Student: How does a small helical binder hold a site that combines greasy patches, exposed backbone and many acidic side chains? The target is peptide deformylase from Bacillota.

Target sequence: MALRQIRIDGDEILRKISKKVDVIDDNLKQLVEDMFETMYYADGVGLAAPQIGILKRIIVIDIEVIKKVMINPEIISESTSETQDGPEGCLSIPGIEDNVRRPKVLTVRYMNLDGEIVTEEARDLYARVICHEVDHLNGILFTDKVLK

Starting binder: ESEFQRILREYFRRRLEEIYEKVKNGEPVDKREARRVLREFRRAMREGLVKSEELLERLVELEKFFVRM

Backbone model:
Amino acid sequence: MALRQIRIDGDEILRKISKKVDVIDDNLKQLVEDMFETMYYADGVGLAAPQIGILKRIIVIDIEVIKKVMINPEIISESTSETQDGPEGCLSIPGIEDNVRRPKVLTVRYMNLDGEIVTEEARDLYARVICHEVDHLNGILFTDKVLK
Amino acid sequence: ESEFQRILREYFRRRLEEIYEKVKNGEPVDKREARRVLREFRRAMREGLVKSEELLERLVELEKFFVRM
Repeated sequence: MALRQIRIDGDEILRKISKKVDVIDDNLKQLVEDMFETMYYADGVGLAAPQIGILKRIIVIDIEVIKKVMINPEIISESTSETQDGPEGCLSIPGIEDNVRRPKVLTVRYMNLDGEIVTEEARDLYARVICHEVDHLNGILFTDKVLK
Repeated sequence: ESEFQRILREYFRRRLEEIYEKVKNGEPVDKREARRVLREFRRAMREGLVKSEELLERLVELEKFFVRM
């Protein structure tokens, strides 16, 4: 278990597109453990691999009632009629928080650490965190989406 | 539940309720302090020092106001 350095806004890596994961091996499982520990140390509820300098499509989430590792997550549908406005902050953009509109409900498809494909519905905070972390995999920061 | 665990649970009940009441009433909240309290509570639960379905529900309700990710 090791803490990783969180990359801060201005670092070009945060704007890059993360690559699909093809193989789940011991190195990937170790990376996931390091991501959780890094996230906990920074007092976060979600972390995407590019935030620690790794351009792989991996996110981790822990909102206590839900703890997930998502490999190659894809939002396959989302509600456009039900949205939520709420604050977001980013571990890579310290000192800035602002309101972002997100779908209230979405369906995400991803691979878990056992290599199984999972499709599940997410709502509310869980949906917000998924959107935020998936955006990181596409080089998108929440400051691109702040409500005016 | 040990005496230490009970004391810790009651401490977090009081602190979470204080934050919750301010948020619910639209009152100003010291966000750095609130995040510290939430972090300490999450750590205590992760370490098995506190178990409370009621307080977990409160944490979930509060996280949306202070999230960082």

Tutor: It has to cover the nonpolar surfaces while giving buried polar groups a partner. Every structure and binding effect here is computed, not measured. Initially, the binder's second helix faces target Y40, D43 and E97, its third lies against target E64 and V65, and its tail places M69 in a pocket.

Student: Do R35M and R68K together improve on the starting design?

Tutor: No, they are a predicted step backward. Originally, R35 forms a salt bridge with target E97, while R68 pairs its backbone with target V45 and touches L91. The variant has no reliable modelled placement, so neither replacement can be singled out.

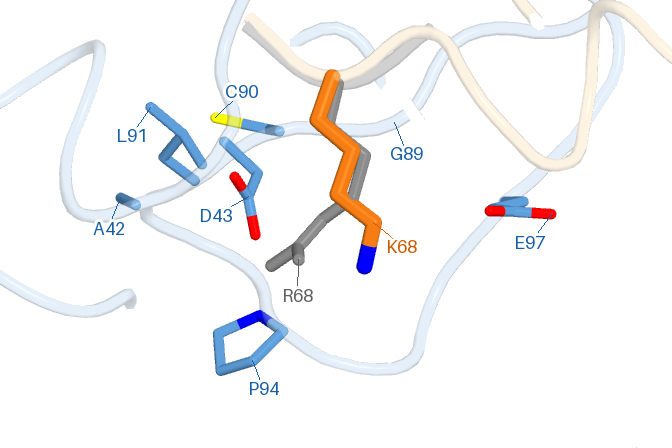
R68K near target G89, C90 and L91, with the old side chain gray, the new one orange and target residues blue. Throughout, dashed lines are the polar contacts of just the one model drawn; the discussion ignores those that don't recur across predictions.

Student: How do L56F and E63Q, in the third helix, affect the favourability of binding?

Tutor: It is predicted to rise greatly, making this the working design. F56 covers target E64 and V65, as leucine does. E63 hardly reaches the target, whereas Q63 hydrogen-bonds to the backbone of target I63 and rests against that residue and L125. An amide can donate a hydrogen bond where a carboxylate cannot, and it removes a negative charge from an acidic neighbourhood.

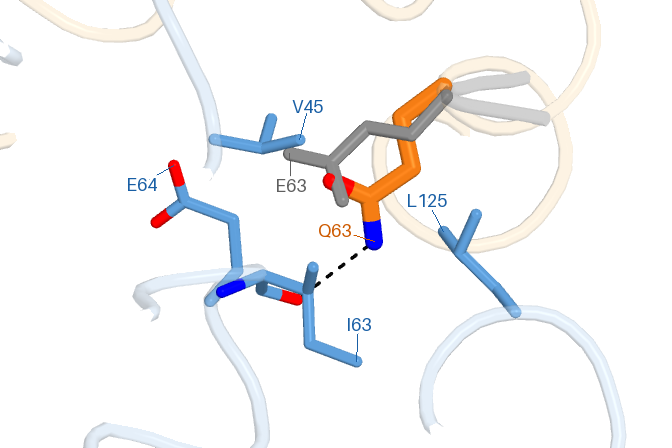
E63Q with target V45, I63, E64 and L125.

Student: With the reversal F56L, is binding increased, decreased or unchanged?

Tutor: Essentially unchanged in the prediction, so the working design keeps F56. Leucine still touches target V65, though no longer E64. Since this variant retains Q63, it points to E63Q as the main source of the earlier gain.

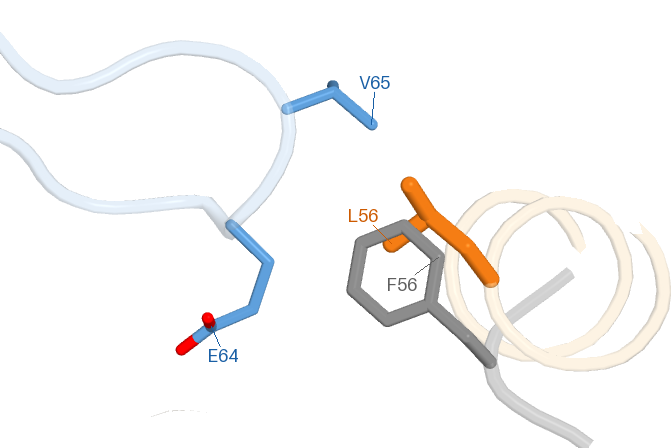
F56L with target E64 and V65.

Student: True or false: R42M, R46K, K64F and R68M together strengthen binding.

Tutor: False; predicted binding weakens. M42 gives up arginine's salt bridges to target D43 and E64, and K46 trades a salt bridge and contact with target Y40 for a hydrogen bond to the E64 backbone. F64 still touches target L125, and M68 adds target C90. Lost charge pairing may be the cost, but no replacement is isolated.

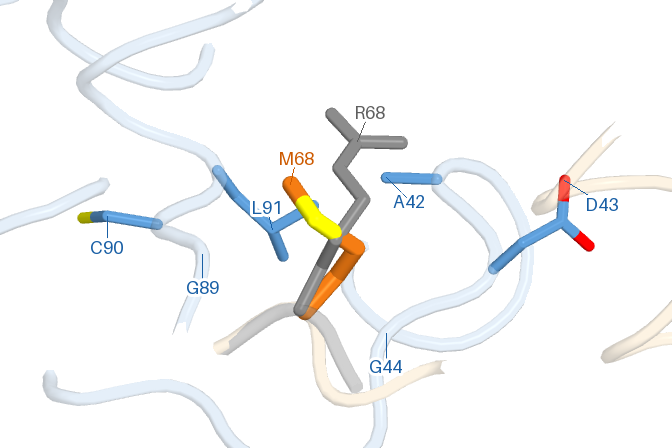
R68M with target A42, D43, G44, G89, C90 and L91.

Student: Is M69Y, at the tail's tip, an improvement over the working design?

Tutor: No, the prediction is a large step backward. Tyrosine occupies methionine's pocket, among target V45, G46, E88, R128, V129 and H132. However, its backbone loses the hydrogen bond to H132, and binder V67 loses its links to target G89 and L125. The rigid ring may displace this tail.

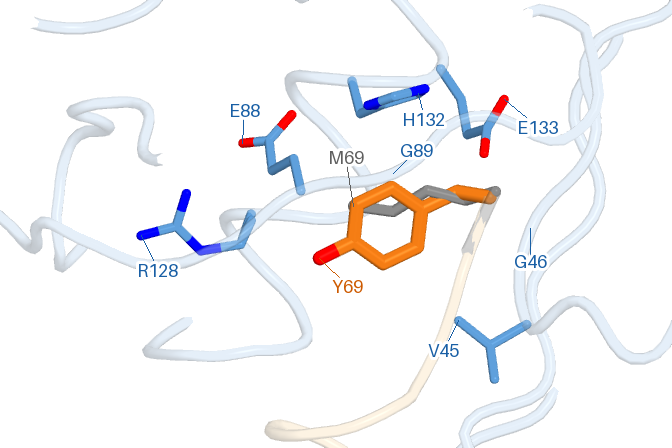
M69Y with target V45, G46, E88, G89, R128, H132 and E133.

Student: What does M45R do to the favourability of binding?

Tutor: It is predicted to stay about the same, so M45 remains. This second-helix methionine has no lasting target contact, while arginine forms a salt bridge with target E64. An exposed ion pair may barely repay the water it displaces.

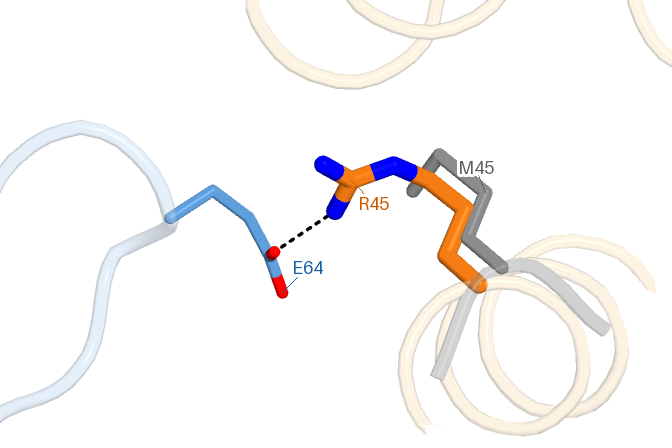
M45R with target E64.

Student: How would you classify the effect of R39A, A44N, R68W and M69Y together?

Tutor: Predicted binding increases, and all four enter the working design. A39 still touches target D43, and N44 makes no steady contact. W68 keeps the backbone bond to target V45, extends arginine's coverage of G89 and L91 to C90, P94, G95 and I96, and hydrogen-bonds to E97. Y69 now retains the backbone bond to target H132. The broad indole is a plausible contributor, though it is not isolated, and tyrosine's effect evidently depends on the accompanying replacements.

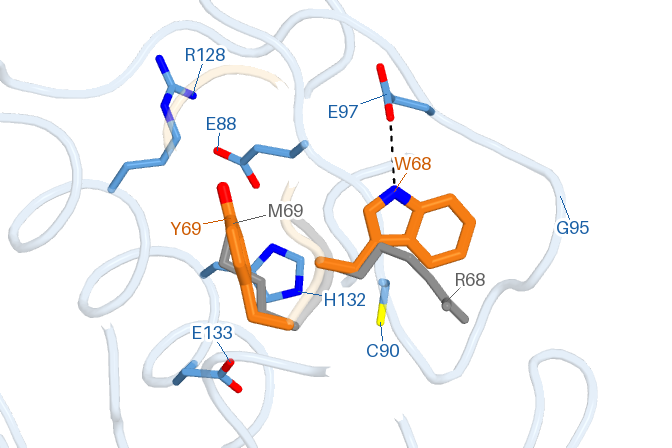
M69Y and R68W with target E88, C90, G95, E97, R128, H132 and E133.

Student: True or false: V67A, in the tail, strengthens binding.

Tutor: False; it is expected to weaken it. Valine spans target V45 and L125, while alanine reaches only V45. Its lone methyl group probably leaves this nonpolar patch underfilled.

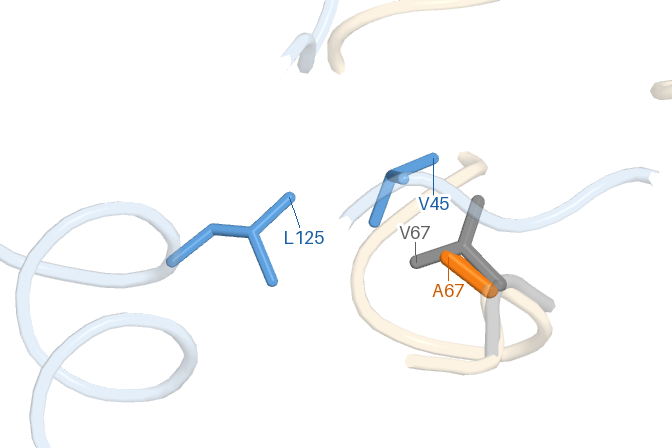
V67A with target V45 and L125.

Student: Does R35Q, in the second helix, improve on the working design?

Tutor: No, it is modelled as a setback. R35 now hydrogen-bonds to the backbone of target A42, whereas glutamine only grazes target E97. Binder W68 also loses its bond to E97, and V67 its contact with target L125. The long arginine may help position the tail.

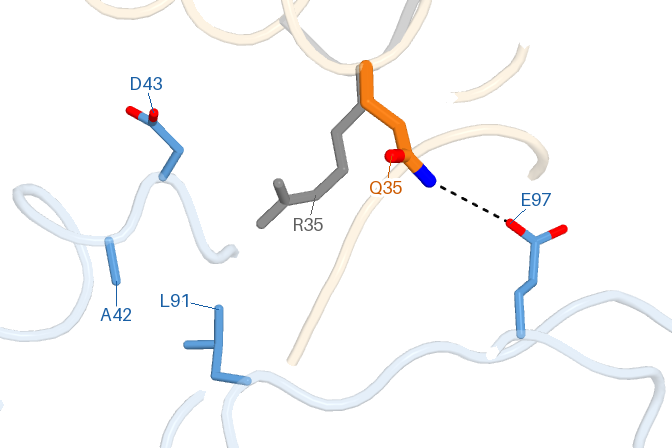
R35Q with target A42, D43, L91 and E97.

Student: How does favourability respond to R35K, R42I, R46K and V67S?

Tutor: It falls sharply in the prediction. K35 exchanges the backbone bond to target A42 for a salt bridge with E97. I42 settles against target E64, which arginine only brushes, and K46 adds salt bridges to target D62 and E64. But S67 loses target L125, Q63 loses its backbone partner, and W68 covers less of its loop. The added ion pairs apparently cannot offset those losses.

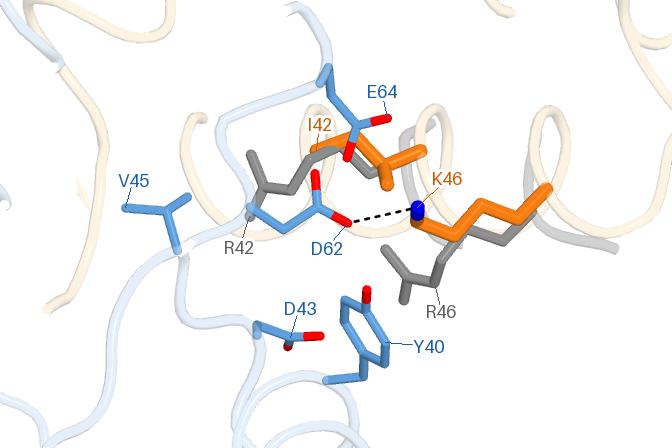
R42I and R46K with target Y40, D43, V45, D62 and E64.

Student: Does R35W increase binding, decrease it or leave it unchanged?

Tutor: The computed effect is a large decrease. Tryptophan leans on target D43 but loses the bond to the A42 backbone. As with glutamine, the tail suffers: W68 loses target L91 and its bond to E97, and V67 loses target L125. Bulk seems no substitute for arginine's reach and hydrogen-bond donors.

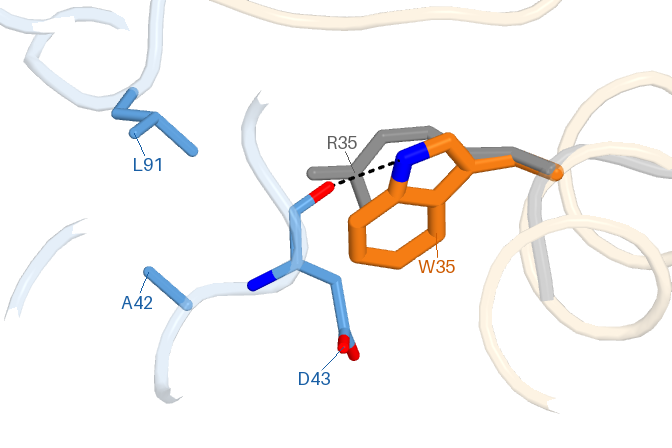
R35W with target A42, D43 and L91.

Student: True or false: K64P, in the third helix, strengthens binding.

Tutor: True, predicted binding improves, and P64 joins the working design. Lysine only skims target P87 and L125, whereas proline sits against L125. Binder K31 also regains contact with target E97. Proline often disrupts helices, but this close to the tail its compact ring may set a useful backbone shape.

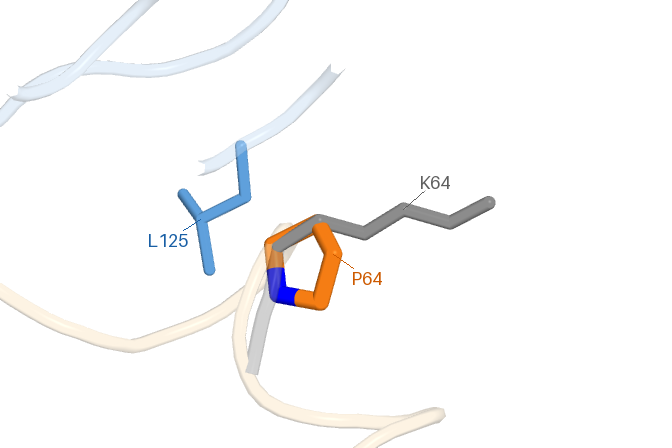
K64P with target L125.

Student: Is R35Q with M45R an improvement over that design?

Tutor: No, the prediction is worse. Q35 loses arginine's bonds to the backbone of target A42 and D43. R45 gains a salt bridge to target E64, but binder R42 loses its own, along with bonds to the backbone of target G44 and D62. The result fits glutamine's earlier cost, and the new ion pair may merely displace an old one.

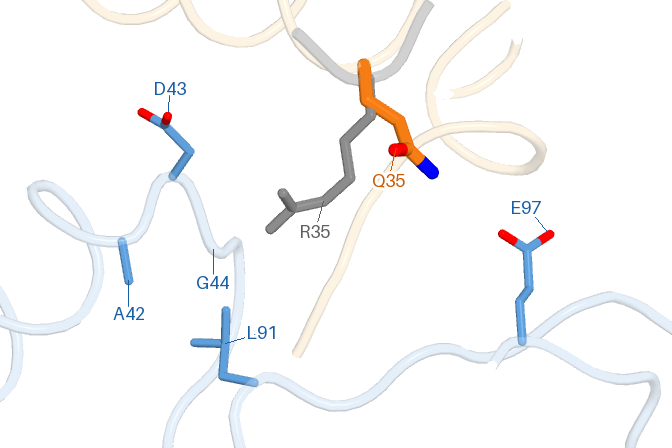
R35Q with target A42, D43, G44, L91 and E97.

Student: How is favourability affected by L59Y and Q63L?

Tutor: It is expected to go down. Y59 touches target E64, as leucine does. L63 contacts target I63 and L125, but its side chain cannot make glutamine's hydrogen bond. That fits the earlier value of Q63, although tyrosine may share the cost.

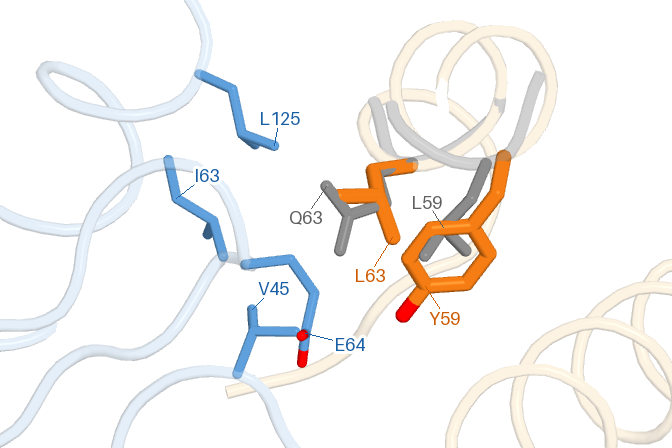
Q63L and L59Y with target V45, I63, E64 and L125.

Student: How would you classify R35N, R42H, R46Q and Y69R together?

Tutor: As a steep predicted decrease. They remove the arginines facing target A42, E64 and Y40, and swap the pocket's aromatic ring for a charge. No dependable bound arrangement emerges, so there are no new contacts to explain which matters most.

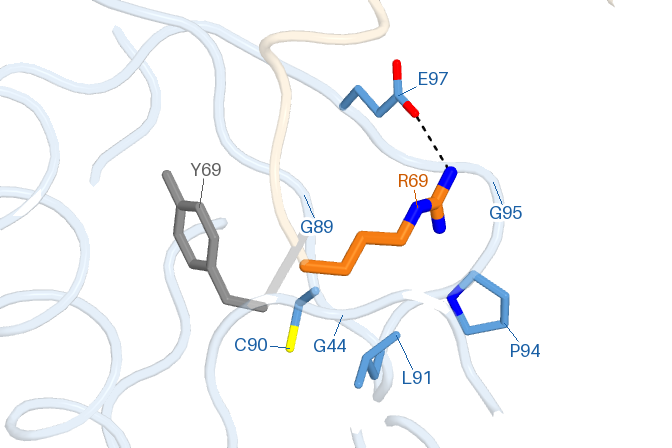
Y69R with target G44, G89, C90, L91, P94, G95 and E97.

Student: True or false: K31V with W68R strengthens binding.

Tutor: False; modelled binding gets weaker. V31 loses lysine's salt bridge to target E97. R68 keeps the backbone pairing with target V45 and adds a bond to the A42 backbone, but gives up C90, P94, G95, I96 and E97. This is consistent with a useful role for tryptophan, though either replacement could contribute.

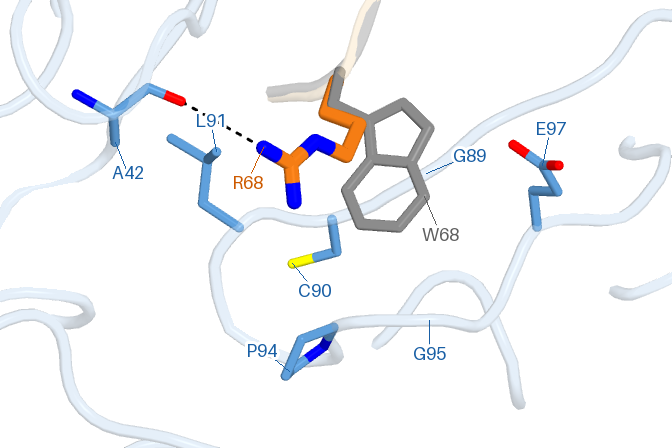
W68R with target A42, G89, C90, L91, P94, G95 and E97.

Student: Which design comes out best overall?

Tutor: The one carrying R39A, A44N, L56F, E63Q, K64P, R68W and M69Y. It has a confidently modelled interface and is predicted to bind far better than the start.

Final binder: ESEFQRILREYFRRRLEEIYEKVKNGEPVDKREARRVLAEFRRNMREGLVKSEELFERLVELQPFFVWY

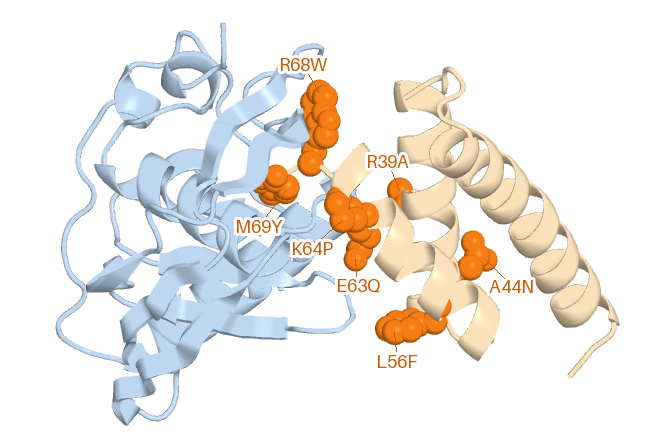
The whole final complex, with the target pale blue, the binder pale orange and side chains that differ from the start as orange spheres.

Student: So what does this target want from a binder?

Tutor: The predictions favor a tail that pairs its backbone with target V45, G89 and L91. Along it, they favor valine at binder position 67, and tryptophan at 68 with tyrosine at 69, a pair supported only alongside R39A and A44N. In the third helix, they favor a neutral hydrogen-bond donor at 63 and proline at 64, while 56 accepts leucine or phenylalanine. In the second, they favor arginine at 35 reaching the target's backbone, with K31, R42 and R46 retained on less direct evidence. They argue against shrinking V67, replacing R35, introducing Y69 alone, or assuming that another exposed salt bridge will help.